The starting design is a 67-residue helical minibinder set against a TIGR02301 family protein from Devosia.

Target: MDAMARLFKAMIVMLTLGLSASPAMAIDPLYQREMERLAEIMGSLYFLQPLCKAGNTDWRAQMSDLISLDEPDEDRRQRLAGAFNGGYTAYARFHRACTPAAHEALTRLLAEAERTARDIHTRFAE

Starting design: MKLSEKEIKEEGEYQVMYLIGFLYLLKSAKKNKSLSKEDIKLFKKLEKEMEPEDFKKVAKKIKKALQ

Binder helix 1 supplies most of the interface, running from Ile8 against target Leu110, through Leu19 against target Leu66 and Ile120, to Lys27, which pairs with target Glu71. Helix 3 adds a salt bridge from binder Asp54 to target Arg118.

All structures and outcomes here come from computation, not from experiment. Each candidate carries substitutions in the binder and is compared with the current lead, which it replaces only if it does better.

## Candidate 1

What do K9Y and M50T do together?

Result: Predicted affinity is much lower. Binder Tyr9 keeps the lysine's contact with target Leu110 and adds Ala54, Leu106 and a hydrogen bond to His103. However, binder loop residue 50 stops grazing target His121, and binder Ile20 and Leu26 lose packing. Either substitution could be responsible.

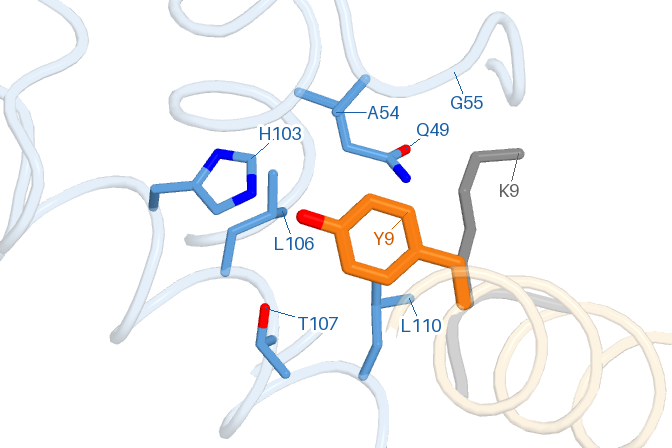
K9Y near target His103 and Leu110, with the old side chain gray, the new one orange and target residues blue. Dashes in these pictures mark polar contacts in a single prediction; only those that persist from model to model count as bonds in the text.

## Candidate 2

How does the design fare with I20D and K61N?

Result: The pair is predicted to destabilize the complex. Binder Asp20 hydrogen-bonds to target Gln62 but puts negative charge beside target Asp65, where isoleucine packed, so repulsion is plausible. In helix 3, Asn61 lacks the lysine's hydrogen bond to the target Phe124 backbone.

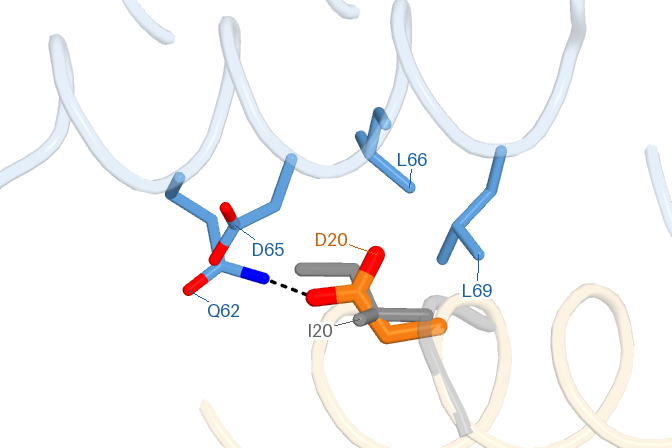
I20D beside target Gln62 and Asp65.

## Candidate 3

What follows from E13A and Q15K?

Result: Predicted affinity is far lower, and the binder cannot be placed reliably. Alanine cannot make the hydrogen bonds from binder Glu13 to target Gln49 and Thr57, and Lys15 would bring charge near target Glu114 and Arg118, but the cause remains uncertain.

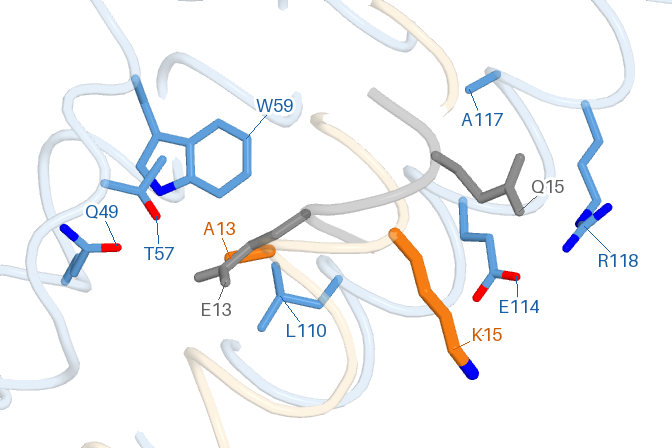
E13A and Q15K with target Gln49, Thr57, Glu114 and Arg118.

## Candidate 4

What happens with Q15Y and L19N?

Result: They are predicted to destabilize the complex severely, leaving no dependable binding arrangement. Binder Leu19 rests on target Leu66 and Ile120, a greasy surface that probably suits polar asparagine poorly, although the bulky Tyr15 may also contribute.

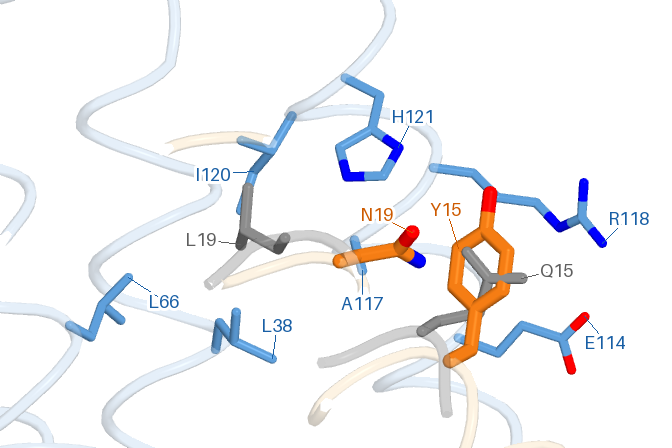
Q15Y and L19N with target Leu66, Arg118 and Ile120.

## Candidate 5

What does V16L do alone?

Result: Predicted affinity drops sharply. Binder Val16 sits against target Trp59, but with leucine the modelled placement is too uncertain to explain the loss.

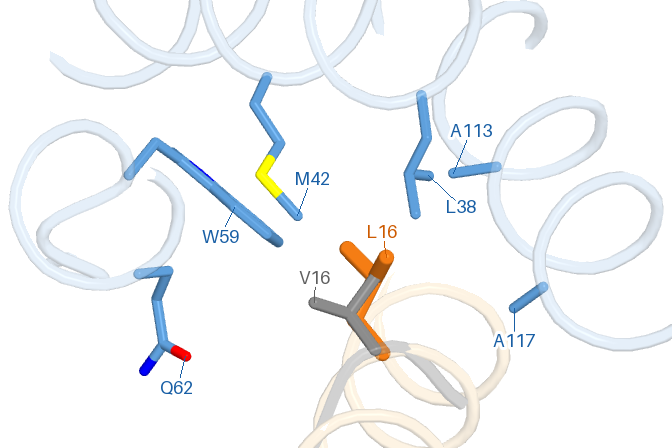
V16L near target Met42 and Trp59.

## Candidate 6

How do E5A and L19F compare with the current lead?

Result: Their predicted affinity is much lower. Binder Phe19 adds contacts with target Met35, Leu38 and Phe124, yet binder Ile20 loses target Leu66 and Ala5 forfeits the hydrogen bond to target Thr107. The ring may disturb neighbouring packing, though its effect is not isolated.

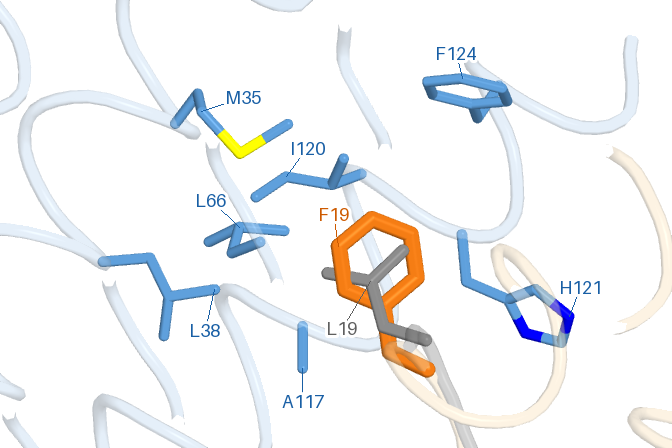
L19F among target Met35, Leu38 and Ile120.

## Candidate 7

What is the effect of I20K with L23F?

Result: The pair is predicted to stabilize the complex, and this becomes the current lead. Where isoleucine only packed, binder Lys20 forms a salt bridge with target Asp65 and a hydrogen bond to Gln62. Binder Phe23 keeps target Leu69 and Phe124 while reaching Tyr31, Met35, Leu66, Asp70 and Ile120. Charge pairing and fuller packing may both help.

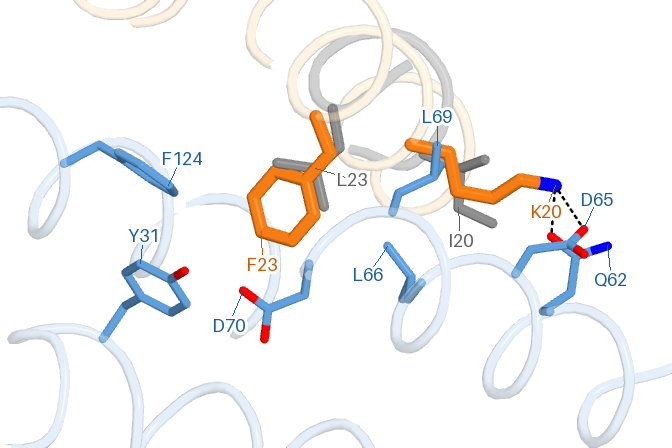
L23F and I20K with target Tyr31, Asp65 and Leu69.

## Candidate 8

What comes of E13D and L19Y?

Result: Predicted affinity is far lower, with no trustworthy model of the complex. The shorter Asp13 may fail to reach target Thr57, and tyrosine may crowd the space leucine occupies against target Leu66, Ala117 and Ile120.

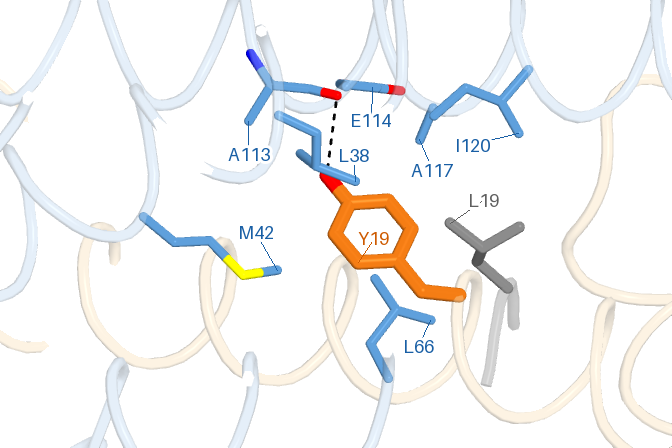
L19Y near target Leu66, Ala117 and Ile120.

## Candidate 9

What do the charge reversals K9E and K37E do?

Result: Predicted affinity is higher, and both are carried forward. Binder Glu9 still touches target Leu110 and now hydrogen-bonds to Gln49, Thr57 and the loop backbone at Asn56 and Thr57. Carboxylates readily accept such bonds. Binder residue 37, in helix 2, makes no lasting target contact, so K9E is the likelier contributor.

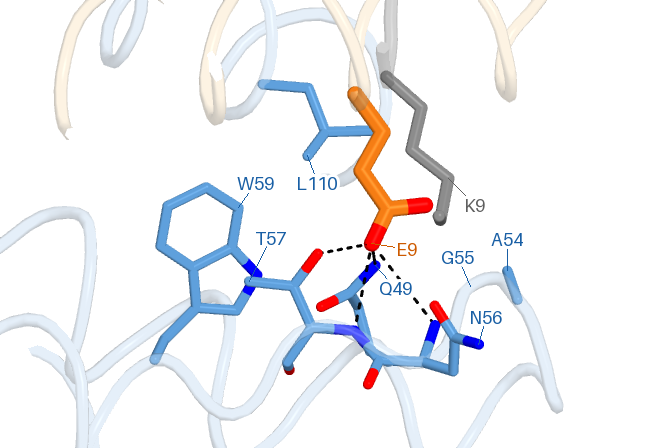
K9E beside target Gln49, Asn56 and Thr57.

## Candidate 10

How does the complex respond to E11K and M50L?

Result: A large destabilization is predicted. Binder residue 11 only brushes target Glu114 with either charge. Leu50 loses methionine's light touch on target His121, and binder Phe22, Asp54 and Val58 lose packing in that region, suggesting a shift around helix 3.

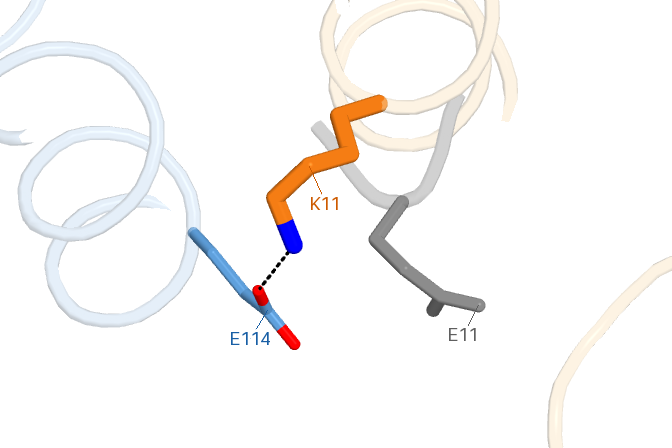
E11K beside target Glu114.

## Candidate 11

What does I8L change?

Result: It is predicted to stabilize the complex and joins the current lead. Binder Leu8 keeps target Leu110 and Ala111 and adds Thr107, although binder Glu5 loses its hydrogen bond to that threonine. Leucine's branching, farther from the backbone, may fit this surface better.

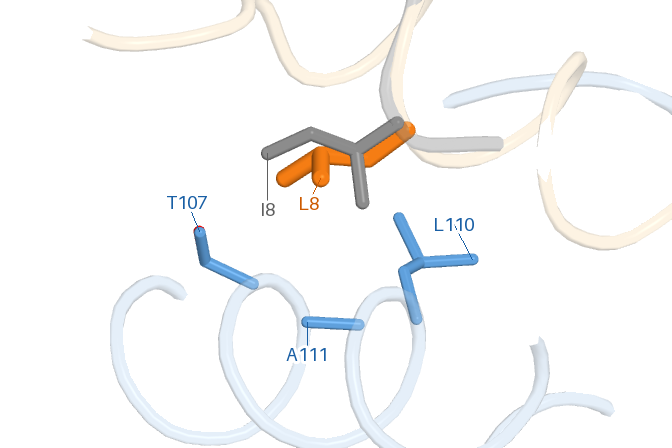
I8L against target Thr107, Leu110 and Ala111.

## Candidate 12

What happens when E10K accompanies V16L?

Result: Predicted affinity is essentially unchanged, so neither is kept. Binder residue 10 stays off the interface. Leu16 retains target Met42 and Gln62, trading Leu66 for Trp59 and Ala117. Given candidate 5, tolerance for leucine apparently depends on the surrounding sequence.

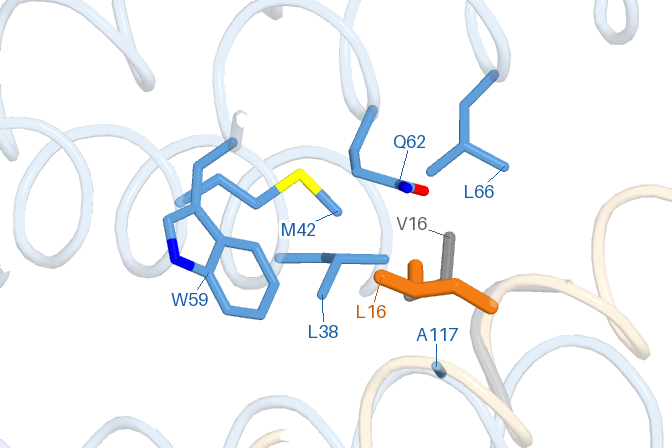
V16L among target Met42, Trp59 and Ala117.

## Candidate 13

What does V58A do in helix 3?

Result: Predicted affinity is lower. Binder Val58 rests against target His121, which alanine scarcely reaches, and binder Leu19 and Phe23 also lose some packing. Valine probably braces this part of the interface.

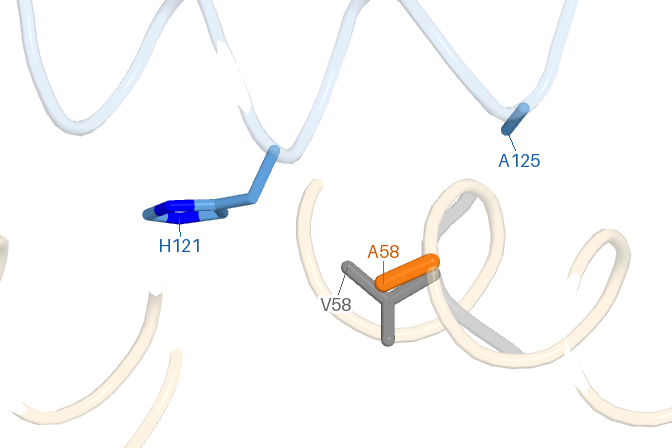
V58A near target His121 and Ala125.

## Candidate 14

How does E11K fare alongside E47K?

Result: Predicted stability stays about level, and the current lead stands. Binder Lys11 packs against target Glu114, removing a like-charge pairing without evident benefit, while residue 47 in helix 2 has no consistent target contact. This points toward M50L as the problem in candidate 10, though the backgrounds differ.

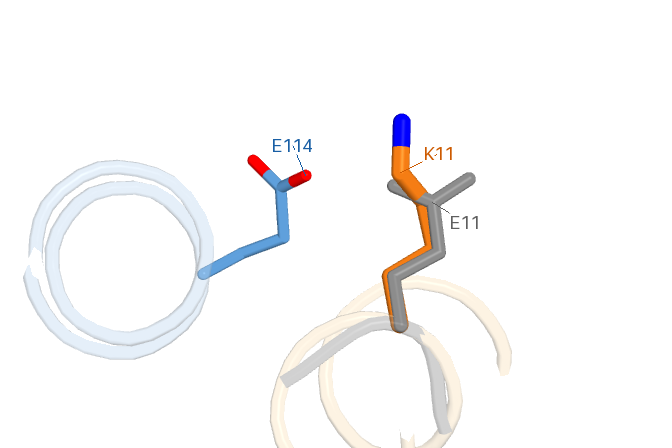
E11K with target Glu114.

## Candidate 15

What is the outcome of Q15Y with F23I?

Result: They are predicted to destabilize the complex greatly. Binder Ile23 reaches only target Leu69 and Phe124, giving up the ring's broad packing, and Tyr15 loses glutamine's hydrogen bond to target His121. Both losses may matter.

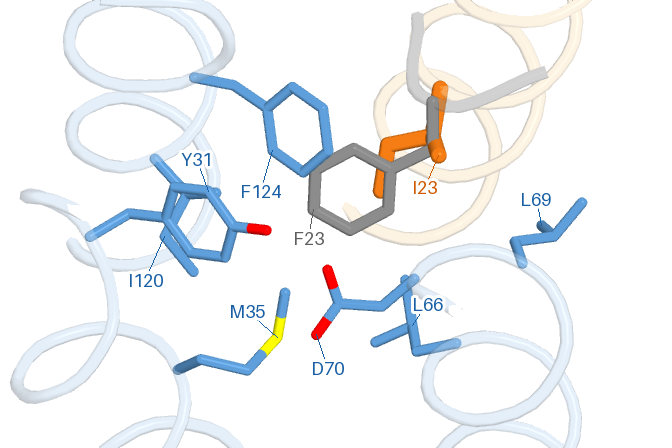
F23I with target Tyr31, Met35 and Leu69.

## Candidate 16

Where do F23S and K57E leave the design?

Result: Predicted affinity is much lower. The small, polar Ser23 touches only target Phe124, presumably leaving the hydrophobic patch uncovered. Binder residue 57 loses target Thr122, and binder Asp54 loses its salt bridge to target Arg118.

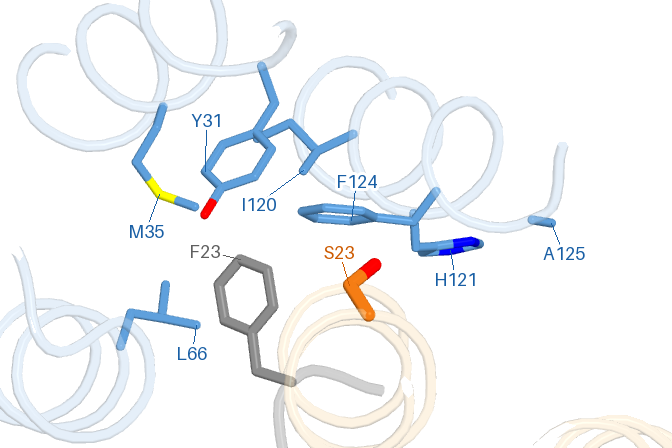
F23S with target Tyr31, Met35 and Phe124.

## Candidate 17

What effect does Y14K have?

Result: Predicted affinity holds about steady, and the substitution is not kept. Neither side chain at this helix 1 position engages the target consistently, which probably explains the tolerance.

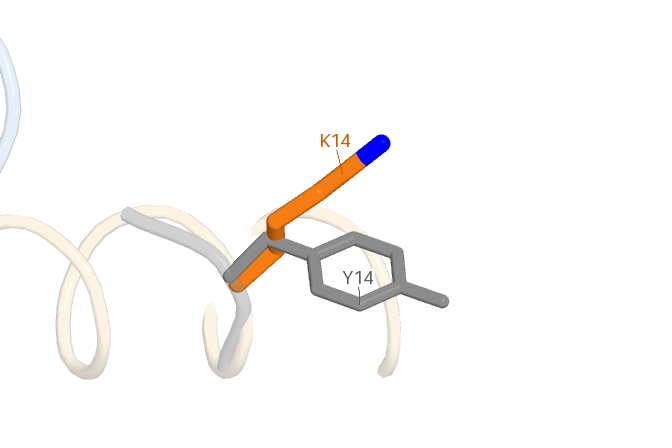
Y14K, with no target residue close enough to draw.

## What the predictions favor

The best design is candidate 11, carrying I8L, K9E, I20K, L23F and K37E. Its predicted affinity is far higher than the starting design's, and its interface is modelled with confidence.

Final design: MKLSEKELEEEGEYQVMYLKGFFYLLKSAKKNKSLSEEDIKLFKKLEKEMEPEDFKKVAKKIKKALQ

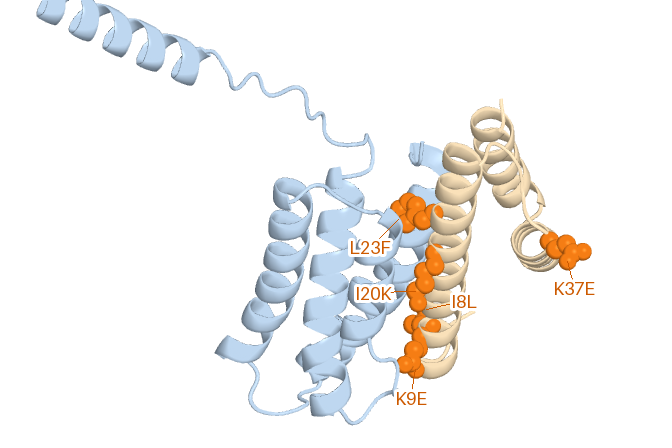
The final complex, with the target pale blue, the binder pale orange and side chains that differ from the start as orange spheres.

The predictions favor a fitted hydrophobic face on binder helix 1: Leu8 against target Leu110, Val16 against Met42, Leu19 against Leu66 and Ile120, and an aromatic Phe23 reaching Tyr31 and Met35. Around it they favor complementary polar groups, with binder Glu9 and Glu13 at the target's Thr57 loop, Gln15 at target His121, and Lys20 and Lys27 opposite target Asp65 and Glu71. Helix 3 contributes Asp54 against target Arg118 and Val58 against target His121.

They disfavor trimming binder Val58 to alanine. On the less direct evidence of paired substitutions, they also disfavor aromatic or polar residues at binder position 19, an acid at 20, smaller side chains at 23, and replacing Glu13, Gln15 or Met50. Extra contacts at one position do not ensure higher predicted affinity, particularly when packing is lost elsewhere.